# Antibody Fv variants against a DUF3572 domain-containing protein

A lysine reached by both antibody chains was the most distinctive residue of this largely helical site on the DUF3572 domain-containing protein from Pseudomonadota.

Target sequence: MKSEQAETIALQALSFLVRDDKLLSHFLMTTGLTPQELKKRIREPDLLGGVLDAILSNDTILLDFCNATSLSPETIVMARRALPGGFTIE

Starting Fv: VH: EVQLVESGGGLVQPGGSLRLSCAASGFTFSSYEMNWVRQAPGKGLEWVSWIRPGYDLSYYADSVKGRFTISRDNAKNSLSLQMNSLRDEDTAVYYCARVDVSGDDYGLDVWGQGTTVTVSS VL: DIQMTQSPSSVSASVGDRVTITCRASQGIFDSLAWYQQKPGKAPKFLIYAASSLQSGVPSRFSGSGSGTDFTLTISSLQPEDFATYYCLQNFVPAWTFGGGTKVEIK

Predicted complex (target, then binder):
Amino acid sequence: MKSEQAETIALQALSFLVRDDKLLSHFLMTTGLTPQELKKRIREPDLLGGVLDAILSNDTILLDFCNATSLSPETIVMARRALPGGFTIE
Amino acid sequence: EVQLVESGGGLVQPGGSLRLSCAASGFTFSSYEMNWVRQAPGKGLEWVSWIRPGYDLSYYADSVKGRFTISRDNAKNSLSLQMNSLRDEDTAVYYCARVDVSGDDYGLDVWGQGTTVTVSS
Amino acid sequence: DIQMTQSPSSVSASVGDRVTITCRASQGIFDSLAWYQQKPGKAPKFLIYAASSLQSGVPSRFSGSGSGTDFTLTISSLQPEDFATYYCLQNFVPAWTFGGGTKVEIK
């Protein structure tokens, strides 16, 4: 998967996450970001990997996102691997 | 002075393609995020697409996703919008707009005059 | 997407009147709201950022207020050059969305 495609999926995930006040509040609390910092960080690639990590950390959130976008969980995992900080299997 | 000038609009049949261009001058184009915004006749503004300066990261409104491609040539100070599979509802004036990066507010501070796209049988 | 409901859709007012325009977001967007003015046949003009901050060169009769979901643009004393359509934009996170617009007509 190309990094541009992965970043686009991560922006979709961010858009999904911010629509739910509980998910947004939890994301800001766990990352320590202010709303202004979140707004700034969407311009930076390392946040986008962190957004996918947040989606992937909870199966209910992941399935809801996949249903809303018609993306597969496997596609989300591949997108995470294409972004900075993706896990590597040796 | 800071200027954006769109071009490439015209009349096209449904299913056709057009490529819009936006020429930038008076600022360091390569440092700014850029957008396309459109306005159908007699209607409001609709955000279309966005592109970062540093990576080739772009994002699209659902209404154009998969049909439109935003791109930039920083050496030529040029923003482009490739529009494929055009539909009647794509008829609009298309504006390019610059994101203001000062103060971390990210408003659209400079706009072009727009170029008109008409999709009609 | 975050929906922006703008009201009224139009207003007819006299020179010197106070005009108030509102935008409501479908969810909290903090202070990430901008206001734009558009005259017929022209590109939009950036008026207000961060809900309440005036862009450079904008007359002081324009003011913005609000946070969270409810936002207001006020023109304290309407002038003939203020005949235009006004739009709010949520610019928190993508996809970014404009309000439907408010047409201000000079009576």

All structures and binding effects described here came from a structure prediction model, and none was measured at the bench. Antibody residues carry VH or VL and are numbered sequentially along each chain, while residues without a prefix belong to the target.

In the starting design, the lysine, K39, lay among CDR-H3, CDR-L1 and CDR-L3. VH E33 paired with R43, CDR-H2 covered the helix bearing E7 and L11, and VL F30 rested on L24 and P35. Each candidate was made from the best design so far, called the reference, and compared with it.

## CDR-L1 at K39

The first candidate, VL S32E, was a poorer predicted binder than the starting design. The serine had lain against K39 and hydrogen-bonded to it, whereas the glutamate variant could not be placed reliably. Despite its complementary charge, glutamate may have been too long for the space beside the lysine.

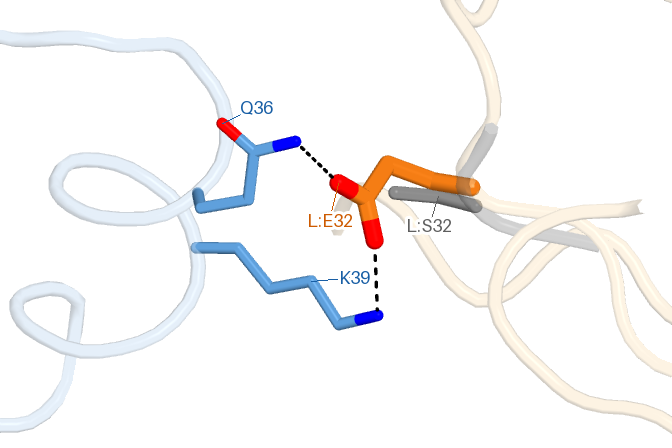
VL S32E is shown near Q36 and K39, with the old side chain in gray, the new one in orange and target residues in blue. Here and below, any dashes link polar atoms that lie close in one sampled model; some don't hold up in repeat predictions, and the text doesn't count them.

## CDR-H2 along the E7 helix

VH Y55W was inferior by the score. The tyrosine had only grazed P45, and the tryptophan did no more than graze E7. Elsewhere, VL F92 gained contact with V18, but the backbone hydrogen bond from VH D105 to K39 disappeared. The larger ring apparently found little useful surface.

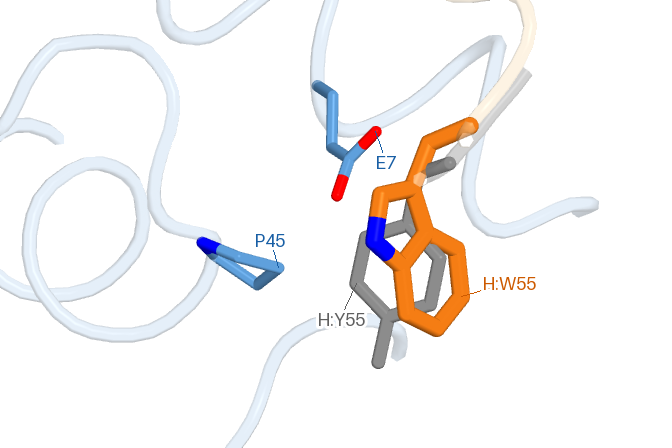
VH Y55W is shown with E7 and P45.

VH L57F gave a better predicted binder and became the reference. Leucine had touched E7 and L11, and phenylalanine kept both while reaching E4 and T8. Its broad face probably covered successive helical turns more fully. VH D56 also ceased to sit near the like-charged E4, although the VL D1 salt bridge to R19 and the VL P94 backbone hydrogen bond to S15 were lost.

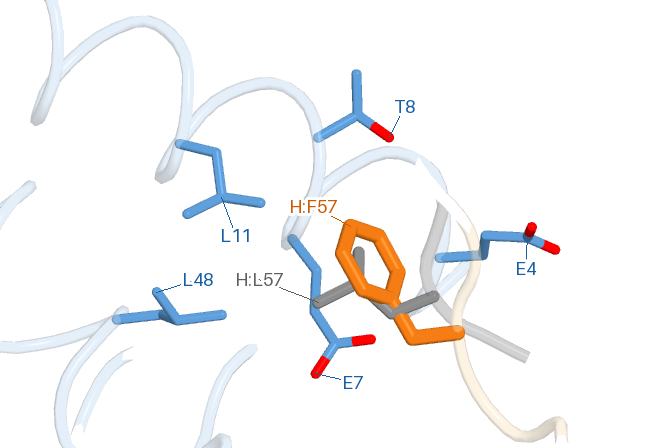
VH L57F is shown with E4, E7, T8, L11 and L48.

## CDR-L1 at R19

With VL Q27D, the design was superior by the score, and the mutation was carried forward. Glutamine had rested against R19; aspartate kept that contact and added a salt bridge. Giving the arginine an acidic partner, after it had lost VL D1, was the likely benefit.

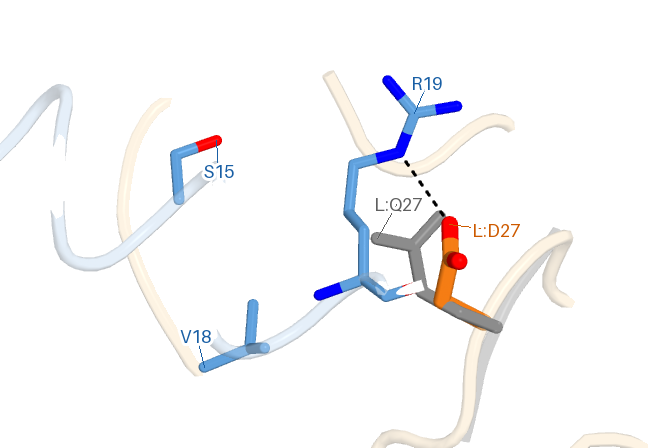
VL Q27D appears beside S15, V18 and R19.

## VH around R43

VH R52Q+F57K made a far poorer predicted binder. VH R52 had formed a salt bridge with E7, lain against R43 and hydrogen-bonded to the R43 backbone, while VH F57 had covered the helix from E4 to L11. No dependable arrangement emerged for the variant. Removal of either the arginine or the ring could have been responsible.

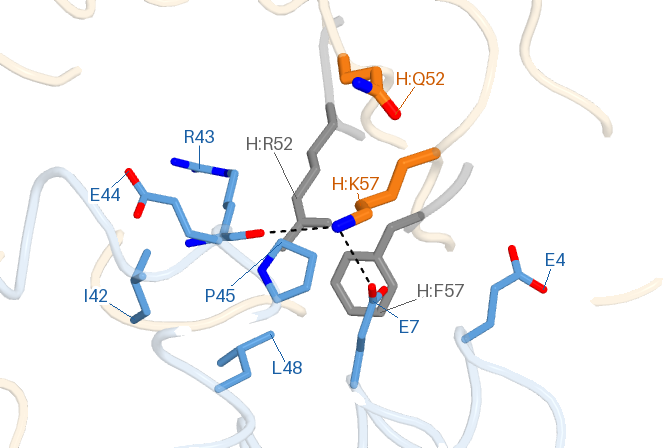
VH R52Q+F57K is shown with target residues including E4, E7, I42 and R43.

The CDR-H1 mutation VH E33V was far inferior by the score. Glutamate had pressed against R43 and formed a salt bridge with it, and with valine the binding geometry became uncertain. A short, neutral side chain cannot pair with an arginine, which suggested that this charge pair helped anchor the Fv.

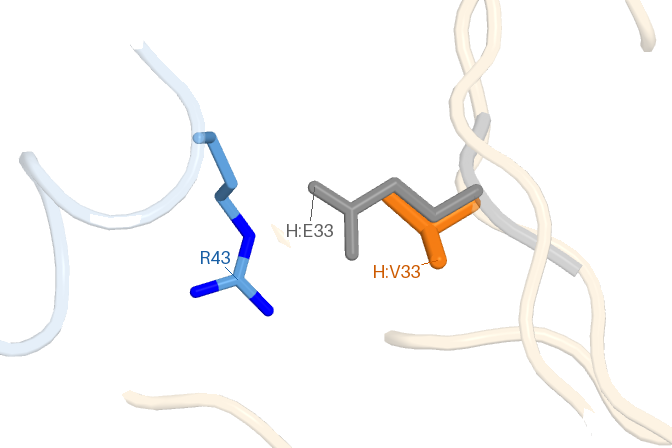
VH E33V is shown beside R43, with the variant laid onto the earlier design's pose.

## CDR-L1 at L24 and P35

VL F30Y left the design about level by the score, so the reference stayed. Tyrosine contacted L24 and P35 just as phenylalanine had. The shared ring seemed to do the work, with the hydroxyl tolerated but offering no evident advantage.

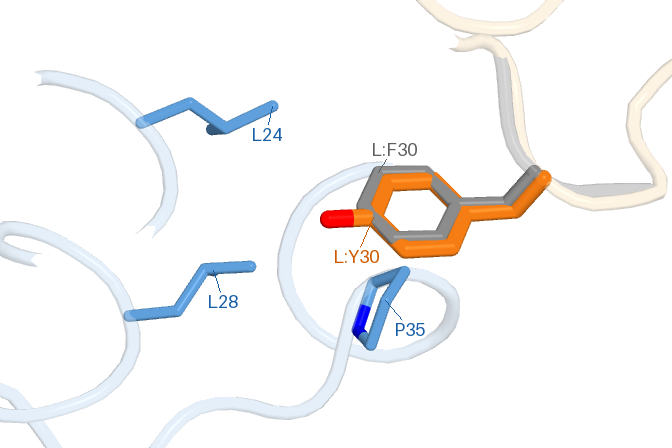
VL F30Y is shown with L24, L28 and P35.

## CDR-H3 and CDR-H2

VH D104L yielded a comparable predicted binder and was not kept. The aspartate had only brushed K39 and K40, and leucine made no lasting target contact. Since an acid and a hydrocarbon fared alike, this CDR-H3 side chain probably contributed little.

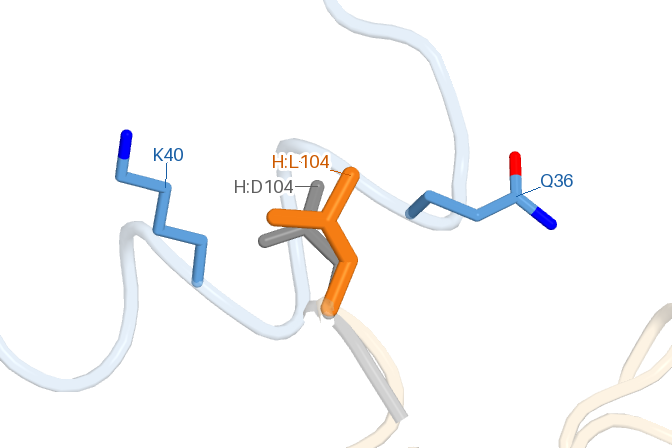
VH D104L appears with Q36 and K40.

A poorer predicted binder resulted from VH F57S. Serine touched E7 and hydrogen-bonded to it, but gave up the ring's contacts with E4, T8 and L11. Nearby, VH S58 gained a backbone hydrogen bond to T8 as VH Y59 lost contact with that residue, and VL F92 shifted from L38 to K39. The new polar bonds apparently could not replace broad coverage of the helix.

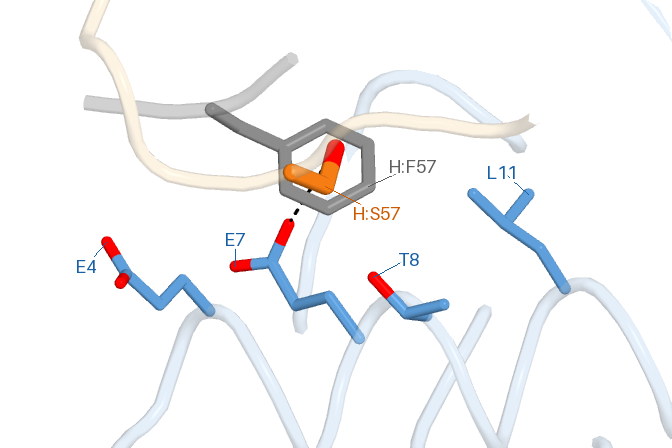
VH F57S is shown against E4, E7, T8 and L11.

## CDR-H3 and CDR-L3

VH S102R+VL P94F was far inferior by the score. Neither residue at VH 102 held a steady target contact. VL P94 had nestled against L11 and I42, whereas phenylalanine offered only a backbone hydrogen bond to S15, and VL F92 picked up L24. Lost proline packing was a plausible cause, though this candidate did not separate the mutations.

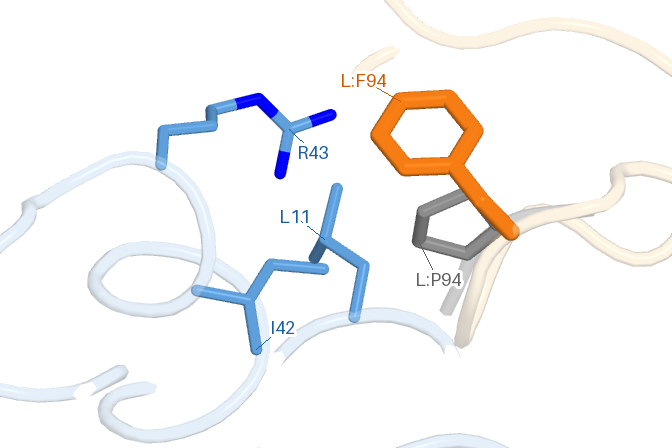
VL P94F is shown with L11, I42 and R43.

VL N91Y produced a much poorer predicted binder. Asparagine had hydrogen-bonded to K39, which tyrosine scarcely touched. The VH D105 backbone bond to K39 and the VL D27 salt bridge to R19 also vanished, although VL F92 gained contact with K39. The bulky ring may have disrupted the polar groups arranged around the lysine.

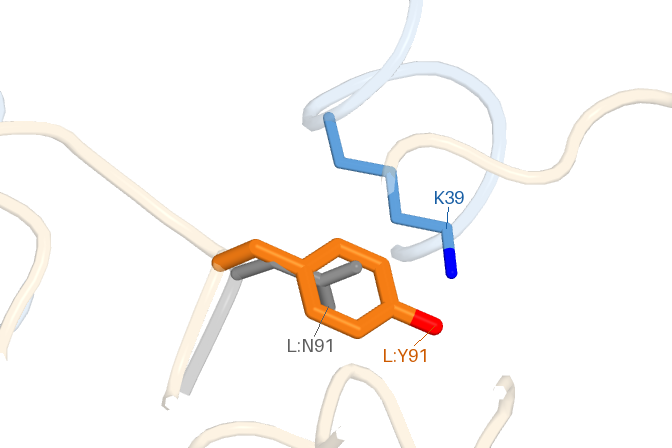
VL N91Y appears beside K39.

## VL on the hydrophobic patches

By the score, VL F30T was far inferior to the reference. Threonine retained P35 but lost L24. Its small, branched side chain was presumably unable to span the patch as the phenylalanine and tyrosine rings had.

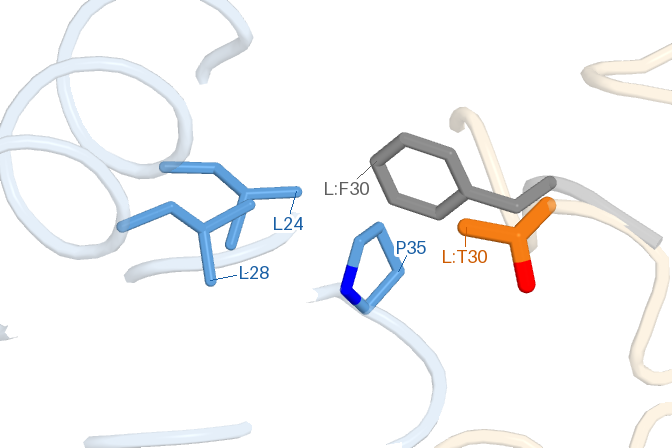
VL F30T is shown with L24, L28 and P35.

The VL P94L candidate was a far poorer predicted binder. Proline's packing against L11 and I42 gave way to glancing contacts with L11 and S15. VH E33 also lost its packing against R43, and VH D105 its backbone bond to K39. Hydrophobicity alone therefore seemed insufficient, and proline's compact ring and constrained backbone may have held CDR-L3 in a shape that fitted.

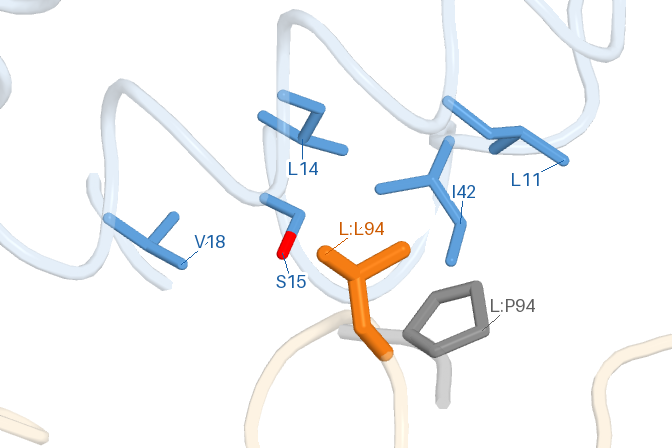
VL P94L is shown among L11, L14, S15, V18 and I42.

## CDR-H2 together with CDR-L1

VH F57P+VL D27Q proved far inferior by the score. Proline kept only E7 from the phenylalanine's footprint. Glutamine still lay against R19 and hydrogen-bonded to the V18 backbone, but the salt bridge was gone. Each mutation removed a feature favored earlier, so both probably contributed, in unknown shares.

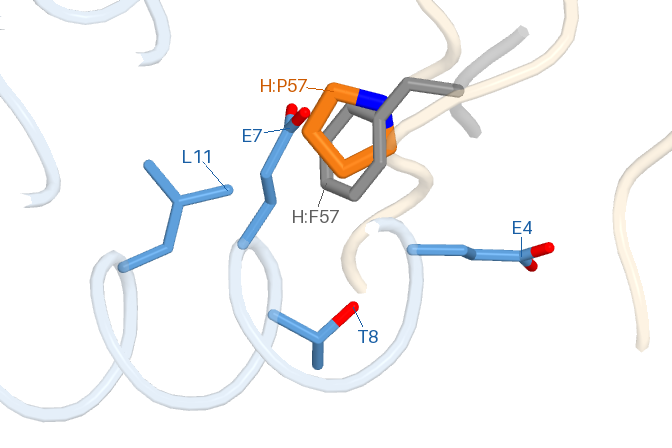
VH F57P is shown with E4, E7, T8 and L11.

Combining VH F57P+VL F30H gave a much poorer predicted binder. Proline again touched only E7, and histidine held P35 without L24. The smaller, more polar histidine ring may have suited that hydrophobic patch less well, but its effect could not be separated from the proline's.

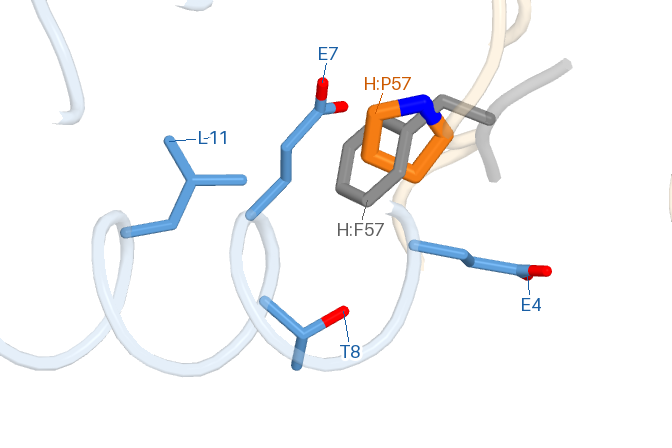
VH F57P appears alongside E4, E7, T8 and L11.

## CDR-H3 and CDR-L1

VH G103S+VL G28L was superior by the score, and both mutations entered the reference. Neither glycine had made a steady target contact; the serine made none either, and the leucine merely skimmed D21. VL F92 exchanged V18 for K39. These contacts did not explain the gain. Replacing glycines may have stiffened the loops, but neither mutation was tried alone.

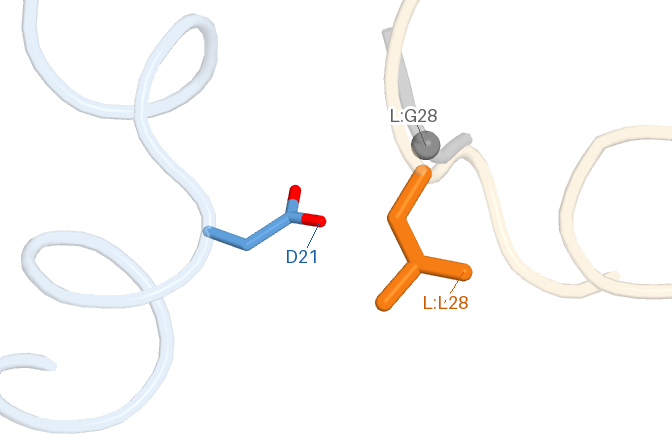
VL G28L is shown near D21.

VL F30L turned the reference into a far poorer predicted binder. Leucine held P35 but missed L24, as threonine and histidine had. VL D31 gained a salt bridge to K39 and VL V93 a contact with S15. In CDR-H3, however, the backbone bonds from VH D104 to Q36 and from VH D105 to K39 were lost, along with VH Y106 packing against K39. The position appeared to need the reach of a six-membered aromatic ring.

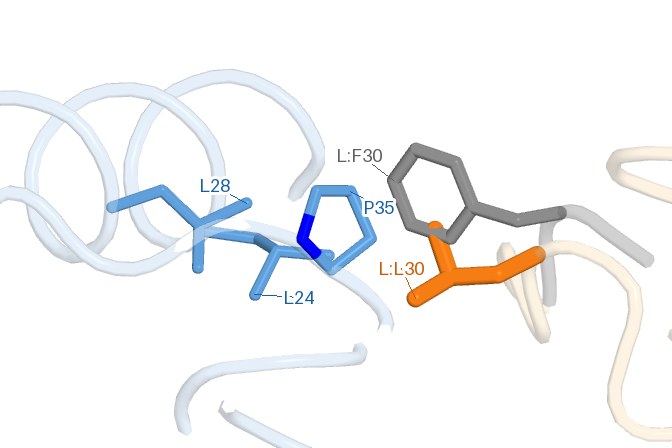
VL F30L is shown with L24, L28 and P35.

## The whole interface

The best design overall carried VH L57F+G103S and VL Q27D+G28L. It was a far better predicted binder than the start, and its interface was modelled with confidence.

Final Fv: VH: EVQLVESGGGLVQPGGSLRLSCAASGFTFSSYEMNWVRQAPGKGLEWVSWIRPGYDFSYYADSVKGRFTISRDNAKNSLSLQMNSLRDEDTAVYYCARVDVSSDDYGLDVWGQGTTVTVSS VL: DIQMTQSPSSVSASVGDRVTITCRASDLIFDSLAWYQQKPGKAPKFLIYAASSLQSGVPSRFSGSGSGTDFTLTISSLQPEDFATYYCLQNFVPAWTFGGGTKVEIK

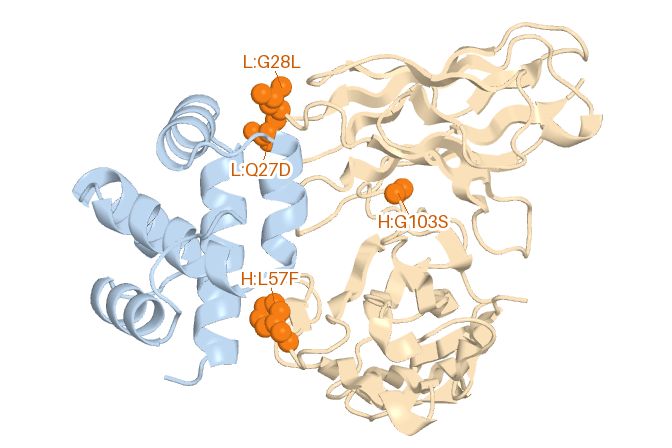
The whole final complex is shown with the target in pale blue, the Fv in pale orange and side chains that differ from the start as orange spheres.

The predictions favored aromatic rings over the target's packing surfaces: phenylalanine at VH 57 along the helix from E4 to L11, and phenylalanine or tyrosine at VL 30 across L24 and P35. They also preferred proline at VL 94 against L11 and I42. VH Y59, VH Y106, VL F92 and VL V93 supplied further packing but were never varied.

Among polar contacts, the predictions favored acids facing the target's arginines, with VH E33 at R43 and VL D27 at R19. The small, neutral hydrogen-bonding residues VL S32 and VL N91 suited K39. VH R52 paired with E7, although its contribution was never isolated. At the margins, VH S103 and VL L28 were favored as a pair, and VH 104 tolerated leucine.

The predictions argued against shrinking the rings at VH 57 or VL 30, removing the charge at VH 33, or exchanging VL P94 for a larger hydrophobic residue. They also disfavored tryptophan at VH 55 and the larger side chains tried at VL 32 and VL 91, even one whose charge complemented K39.